A minibinder for a rice ubiquitin-like protease family protein

Our target is a protein from rice, genus Oryza, that contains a ubiquitin-like protease family domain; the sequence here may cover just one domain. The site combines a largely hydrophobic helical surface with a neighbouring loop that offers backbone hydrogen bonds.

Here is the target: FSTIFSFCRRCSYQCRSLDRKIAFLDPAVVNFNNQLSKEKEIDDYLFNALVKQNGCDHILLPYLSHHHWILLVINIDDSKICVYDSLRKGTDNYQTIMNALNRAYVKYRRSKRTYGRCAIDATSFRIFENQYIYRQPALTNLCGMYVMWYMLYFVESGHLLPRNAEKLGLETSEMLPHVFTALTD

And here is our starting binder, 69 residues long: MTVKEEIYQLLDDMRDAIDAGDYERAFMFMAQVVVRLRDEADKDPEDPDVQEHARILNELYDELLRKIQ

Here is the predicted structure of the unmutated complex.
Amino acid sequence: FSTIFSFCRRCSYQCRSLDRKIAFLDPAVVNFNNQLSKEKEIDDYLFNALVKQNGCDHILLPYLSHHHWILLVINIDDSKICVYDSLRKGTDNYQTIMNALNRAYVKYRRSKRTYGRCAIDATSFRIFENQYIYRQPALTNLCGMYVMWYMLYFVESGHLLPRNAEKLGLETSEMLPHVFTALTD
Amino acid sequence: MTVKEEIYQLLDDMRDAIDAGDYERAFMFMAQVVVRLRDEADKDPEDPDVQEHARILNELYDELLRKIQ
Repeated sequence: FSTIFSFCRRCSYQCRSLDRKIAFLDPAVVNFNNQLSKEKEIDDYLFNALVKQNGCDHILLPYLSHHHWILLVINIDDSKICVYDSLRKGTDNYQTIMNALNRAYVKYRRSKRTYGRCAIDATSFRIFENQYIYRQPALTNLCGMYVMWYMLYFVESGHLLPRNAEKLGLETSEMLPHVFTALTD
Repeated sequence: MTVKEEIYQLLDDMRDAIDAGDYERAFMFMAQVVVRLRDEADKDPEDPDVQEHARILNELYDELLRKIQ
């Protein structure tokens, strides 16, 4: 098993304990390889997830593509996805999942009407790549560890990583031991 | 005393901690490698020492994860 799959479940249990309005999508179901082989099934999963989890503030998706893990943080009400990529490899690595999420979002918006003081009239997600997150060293396979830390931080604090996280300068010497403690509890 | 030599020493310390079953200390040494290696890889990712540091770190990290599962 990938360590991220079990960590995702562990974080989900913690969210229930902390009464966080955060949901997790299953990275064993939603990944690039599965999208290539069973795109319609994945599109259906994503649509059903948007319907089921529309009451959550955020939906987290650890996403594997081309041997690289990233974290997507989805806000349905704001029509926004924040992308956390510890290597900052650019949009080519996640276009397939963004297209699928946008297809699911169009279907979701047709199935749910918004009236009155609705601040959102979008038919697609706005994508924000966070440029201030902690980076992994090049040539390393640590992206999964960074995604686990991003998820853990979000669950414990209840909000997105601060803009100046990398500039604080203590991220890996303190952050990674904290992830280790969470992995072994 | 060079940064490159320091990284090799930290990797040896990480290996020794894993072999001793002291996974908390292994993770502490790994964190120190990561901070230094990121700076060195930013300077020159083609440096043979950077590439070898990364290769060793990847191997030890994979082993550490297997041991704590």

The binder's second helix lies against target P137, L176 and F180, while its third follows the target from L139 to M145. Every structure and binding effect we discuss is a computed estimate, presumably reasonable but never measured. Each step makes substitutions in the working design, meaning the best one so far.

1. We begin with L37Q and L57A, and the variant shows much poorer predicted binding. Binder L37 rests on target P137, and binder L57 just brushes target T140 and L142. The variant cannot be placed reliably on the target, so we can only infer that losing hydrophobic bulk weakens the interface or the binder's own fold.

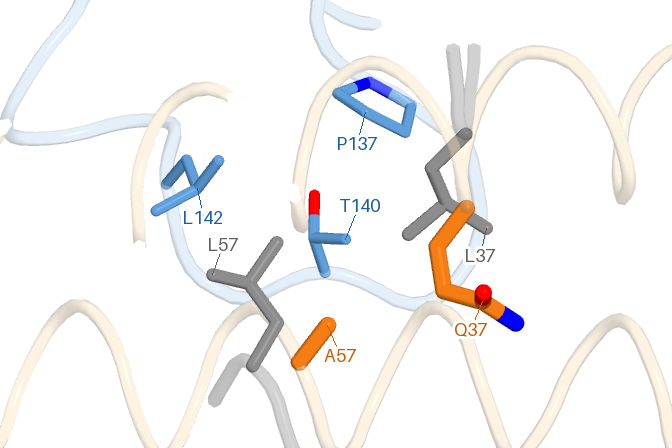
L37Q and L57A overlaid on the earlier pose near target P137, T140 and L142, with old side chains gray, new ones orange and target residues blue. Each close-up shows one of several predicted models, with close polar atoms joined by dashes; only those that persist from model to model count as bonds in the text.

2. For this binder, F27Y with A54N is predicted to hinder binding severely. Binder F27 sits among target M145, L176 and F180, and binder A54 meets target L139. Both substitutions bring polar groups to greasy contacts, which may be why no dependable pose emerges.

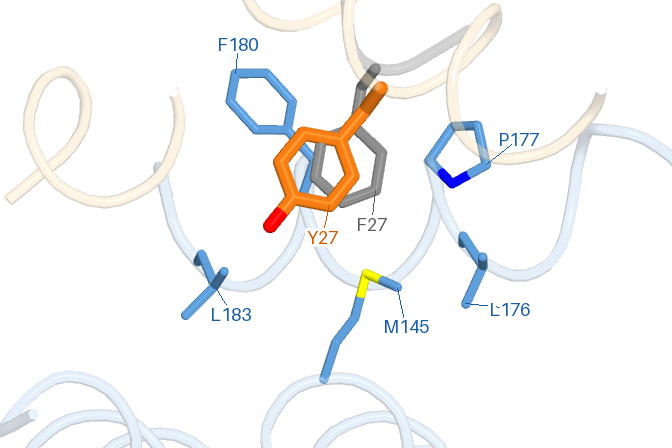
F27Y among target M145, L176, F180 and L183.

3. The E24R and V35K variant is expected to bind about as well as the working design, so we leave it aside. Binder R24 keeps the contact with target F180 and adds a hydrogen bond to T181, while binder K35 touches target T172 as the valine does. An extra hydrogen bond need not pay, perhaps because water competes for it.

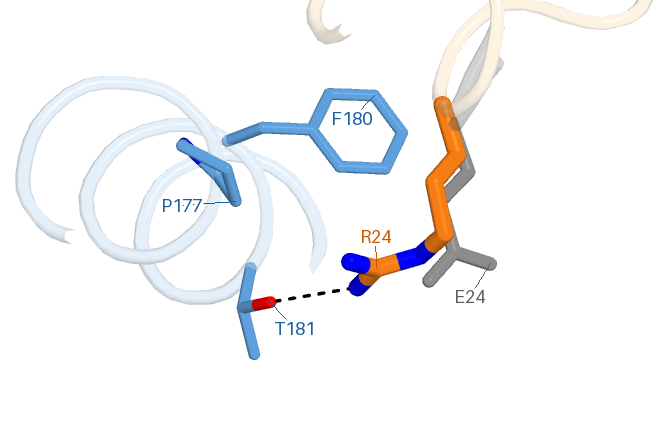
E24R beside target P177, F180 and T181.

4. With P45V and H53Q, predicted binding is essentially unchanged. In the binder's loop, valine turns a glancing contact with target L139 into a fuller one, while binder position 53 has no consistent target partner either way. Neither substitution is kept.

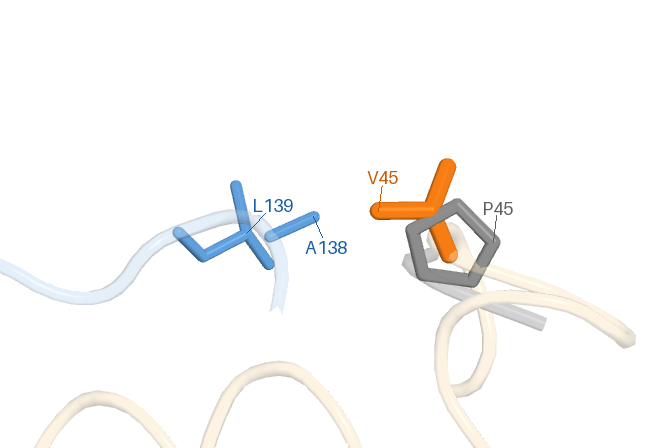
P45V beside target A138 and L139.

5. Together, M30Y and N58L greatly hinder modelled binding, leaving no reliable pose. Binder M30 leans on target L176, and binder N58 hydrogen-bonds to the backbone of target L139 and N141. A leucine side chain cannot make those bonds, and tyrosine may be too bulky at 30; either could be responsible.

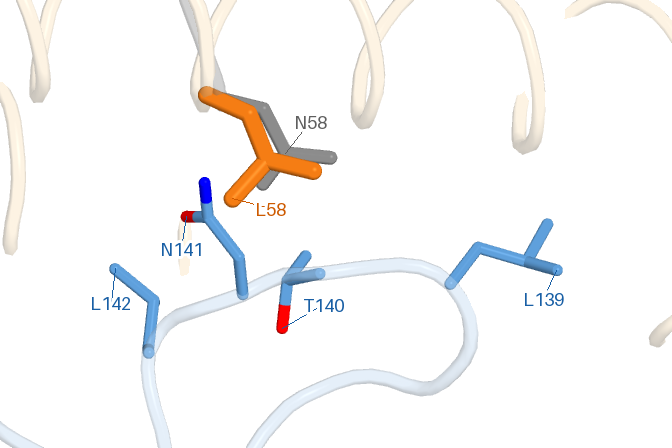
N58L overlaid on the earlier pose, beside target L139 through L142.

6. The A31G and L65M variant is predicted to bind more tightly, and it becomes our working design. Binder A31 lies against target S173, L176 and P177, whereas glycine only grazes T172 and L176. Binder V35 also lets go of target T172. Meanwhile, binder L65 scarcely reaches the target, but methionine settles against target M145. The gain could come from room for the second helix to shift, from methionine's flexible reach, or both.

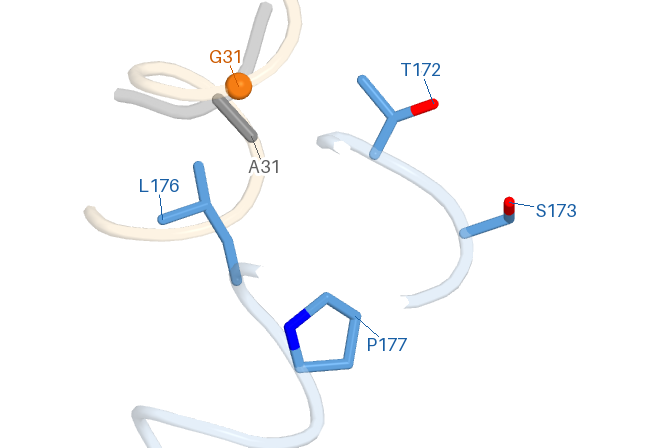
A31G facing target T172, S173, L176 and P177.

7. The R38H and L57V variant shows poorer computed binding. Binder R38, despite lying near the positive target R135, hydrogen-bonds to its backbone and forms a salt bridge with target E171. The shorter histidine still touches target R135 and P137 but makes neither polar link. Binder V57 stays marginal, and binder M30, Y61 and M65 lose contacts too, so the cost may be spread across the interface.

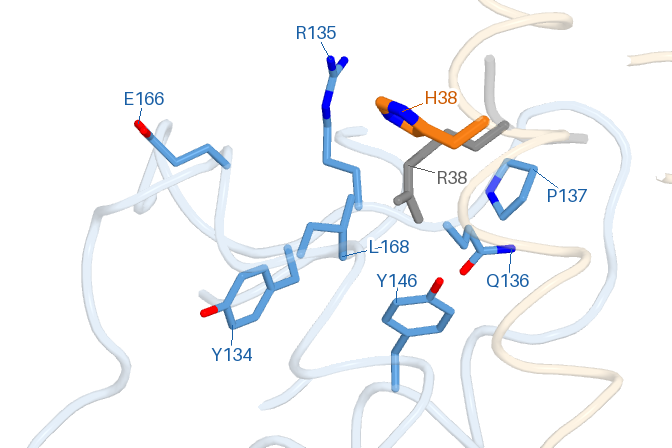
R38H near target Y134, R135, Q136 and P137.

8. For this binder, Q32H with N58F is expected to hinder binding greatly, and no trustworthy pose results. Binder Q32 only skims target T172, whereas binder N58 holds the target loop's backbone. A second failure with a hydrophobic residue at 58 suggests that the amide matters, although neither step changes it alone.

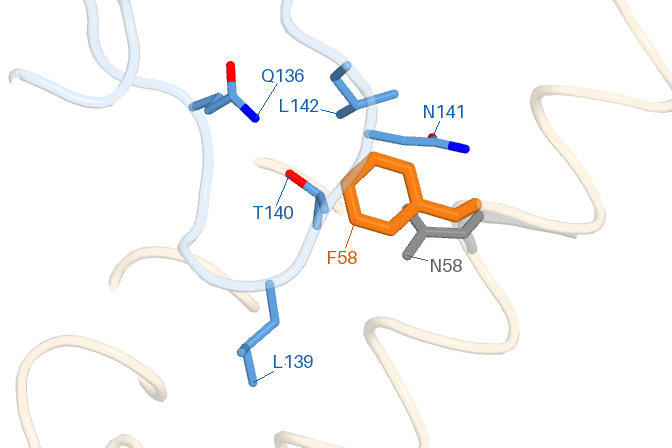
N58F overlaid on the earlier pose, near target Q136, L139, T140 and N141.

9. The V34A and V35N variant should, by prediction, bind more tightly than the working design, and we carry both substitutions forward. Both valines press on target E171. Alanine at 34 releases it while keeping target P137, and asparagine at 35 touches it only lightly. The backbone of binder G31 now hydrogen-bonds to target T172, and binder E24 and M30 pick up target P177 and M145, respectively, though binder Q51 loses target L139. Plausibly, less hydrophobic bulk beside a charged residue lets the helix seat better.

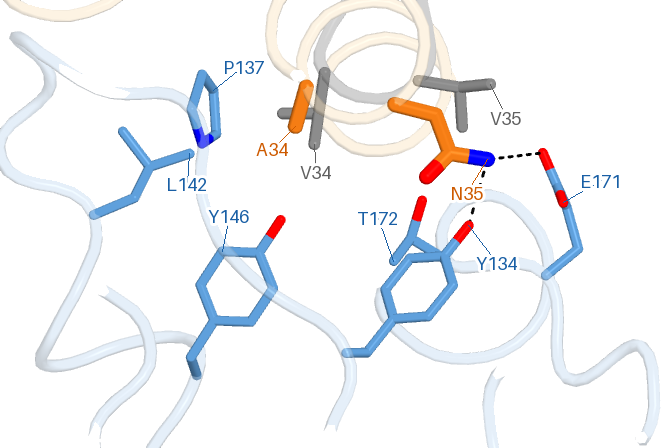
V34A and V35N near target Y134, P137, E171 and T172.

10. With A54K and Y61F, we see much poorer predicted binding. Binder F61 retains the tyrosine's contacts with target N141, L142 and M145. Binder K54, however, trades target L139 for T140 and a backbone hydrogen bond to A138. Binder G31 loses its hydrogen bond, and binder L57 comes off target L142, as though the long lysine were displacing the binder.

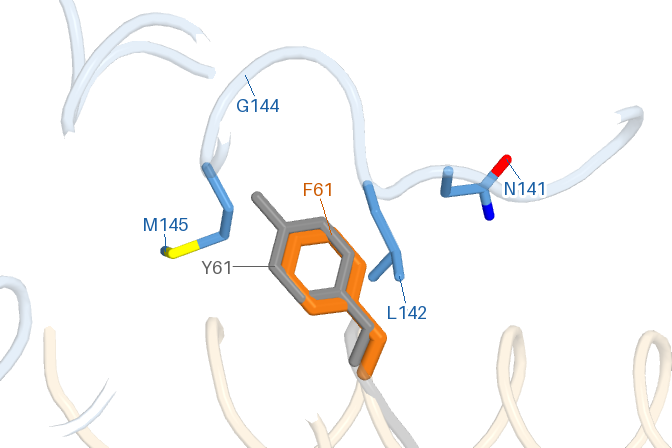
Y61F beside target N141, L142, G144 and M145.

11. Pairing P45V with Y61F is roughly neutral for modelled binding, and the working design stands. Binder V45 again rests on target L139, and the ring at binder 61 keeps its partners. The tyrosine hydroxyl therefore looks dispensable, which points to A54K as the likelier problem in step 10.

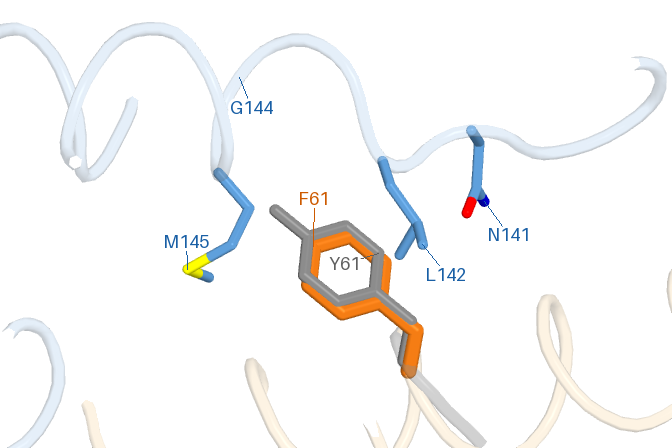
Y61F with target N141, L142, G144 and M145 around it.

12. The P45Q and A54Y variant is expected to bind far less tightly than the working design. Binder Q45 makes fuller contact with target L139. Where alanine meets only L139, binder Y54 spreads over target P137 through T140 and hydrogen-bonds to the A138 backbone. Yet binder G31, L57 and M65 lose their links to target T172, L142 and F1, respectively. Local gains seem to come at the expense of the overall fit.

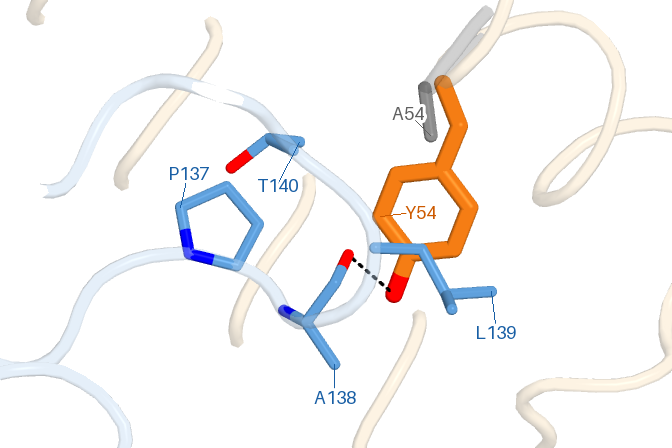
A54Y beside target P137, A138, L139 and T140.

13. The F27L and Q69H variant shows poorer predicted binding. Leucine at 27 keeps target L176 and F180 but exchanges L183 for P177, and histidine at the binder's end drops the hydrogen bond to target T3. The bond from binder G31 disappears as well. Either substitution could account for the decline.

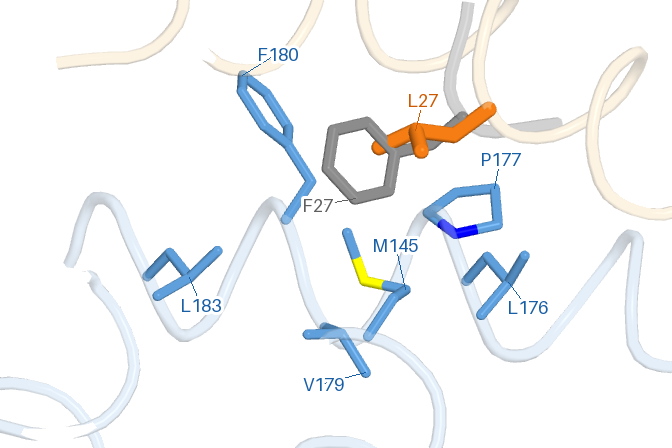
F27L among target L176, P177, F180 and L183.

14. For this binder, A54M with Y61R strongly hinders computed binding. Binder M54 extends beyond target L139 to A138 and T140, while binder R61 gains a hydrogen bond to the target N141 backbone but gives up M145. Losing the ring may contribute, but notice that polar, charged, aromatic and now aliphatic replacements at 54 all accompany large losses. What they share is being bigger than alanine.

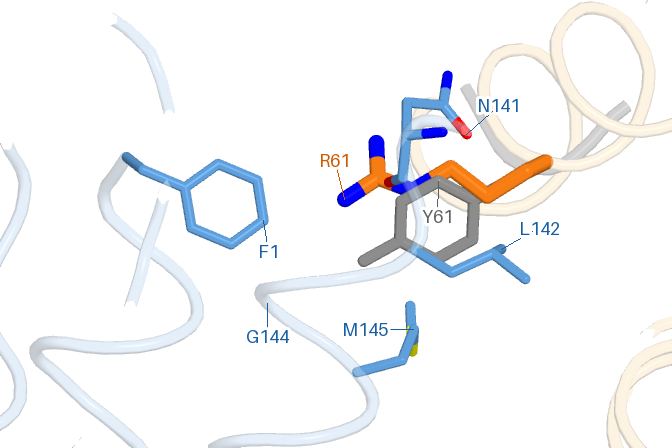
Y61R near target F1, N141, L142 and M145.

15. The A34Y and A54Y variant is predicted to bind far less tightly, with no credible placement on the target. The two binder alanines sit against target P137 and L139, respectively, so large rings there probably hold both helices away from the loop.

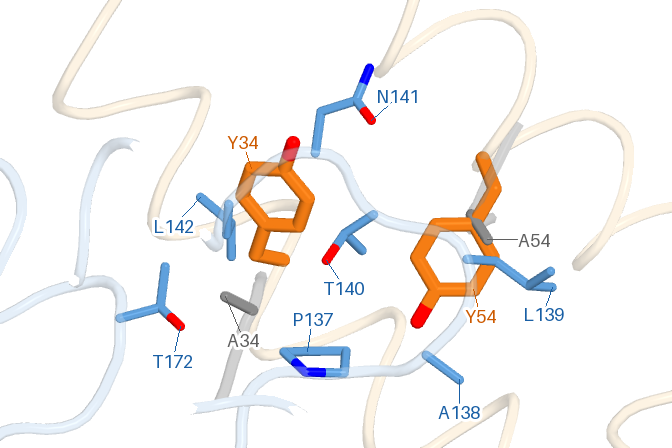
A34Y and A54Y overlaid on the earlier pose, near target P137 through L142 and T172.

16. With F27W and Y61F, modelled binding is poorer. Tryptophan keeps the phenylalanine's partners, adds target M145 and V179, and hydrogen-bonds to the target L176 backbone. But along the same helix, binder E24, G31 and Q32 lose contacts. Since binder F61 keeps its packing and appears tolerated in step 11, the larger ring at 27 is the likelier cause.

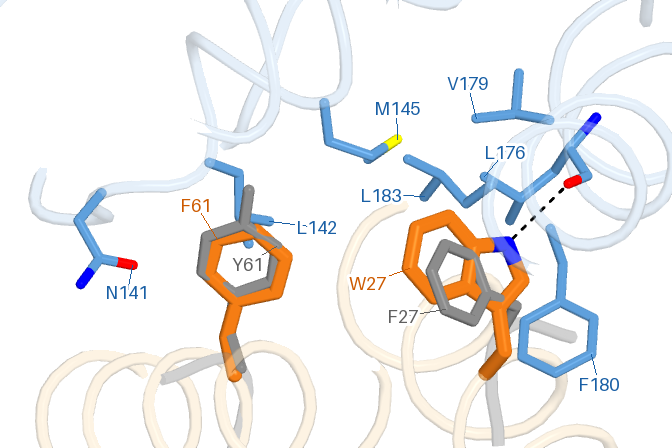
F27W and Y61F among target N141, M145, L176, V179 and F180.

17. Together, Y23A and Y61S are predicted to hinder binding. Binder A23 still touches target F180. Binder S61 hydrogen-bonds to target N141 but abandons the ring's packing against N141, L142 and M145. That is probably a poor exchange, though the smaller side chain at 23 may share the blame.

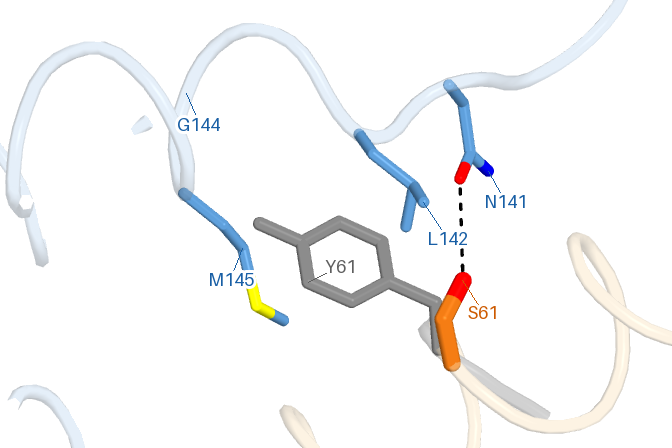
Y61S beside target N141, L142, G144 and M145.

Our best design is thus the one from step 9, carrying A31G, V34A, V35N and L65M. Its interface is modelled with confidence, and it is predicted to bind far better than the start.

Here is its sequence: MTVKEEIYQLLDDMRDAIDAGDYERAFMFMGQVANRLRDEADKDPEDPDVQEHARILNELYDELMRKIQ

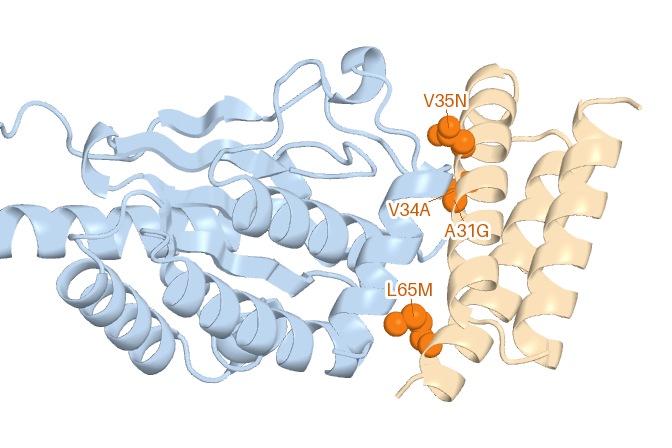
The whole final complex, with the target pale blue, the binder pale orange and side chains that differ from the start as orange spheres.

So what does this target want? Our substitutions come in pairs, so single-position preferences remain inferences. On the helical surface, the predictions favor aromatic rings of fitting size: phenylalanine at binder 27 against target L176, F180 and L183, and tyrosine or phenylalanine at binder 61 against target N141, L142 and M145. Along the loop, they favor keeping binder N58 for its hydrogen bonds to the target backbone, binder R38 beside target R135, and binder L37 and L57 against target P137 and L142.

Between these anchors, the predictions favor small side chains, with glycine at binder 31 and alanine at 34 and 54, accompanied by polar N35 and flexible M65. They argue against enlarging 54, making 58 hydrophobic, removing the ring at 61, or adding a local contact that unseats the rest of the binder.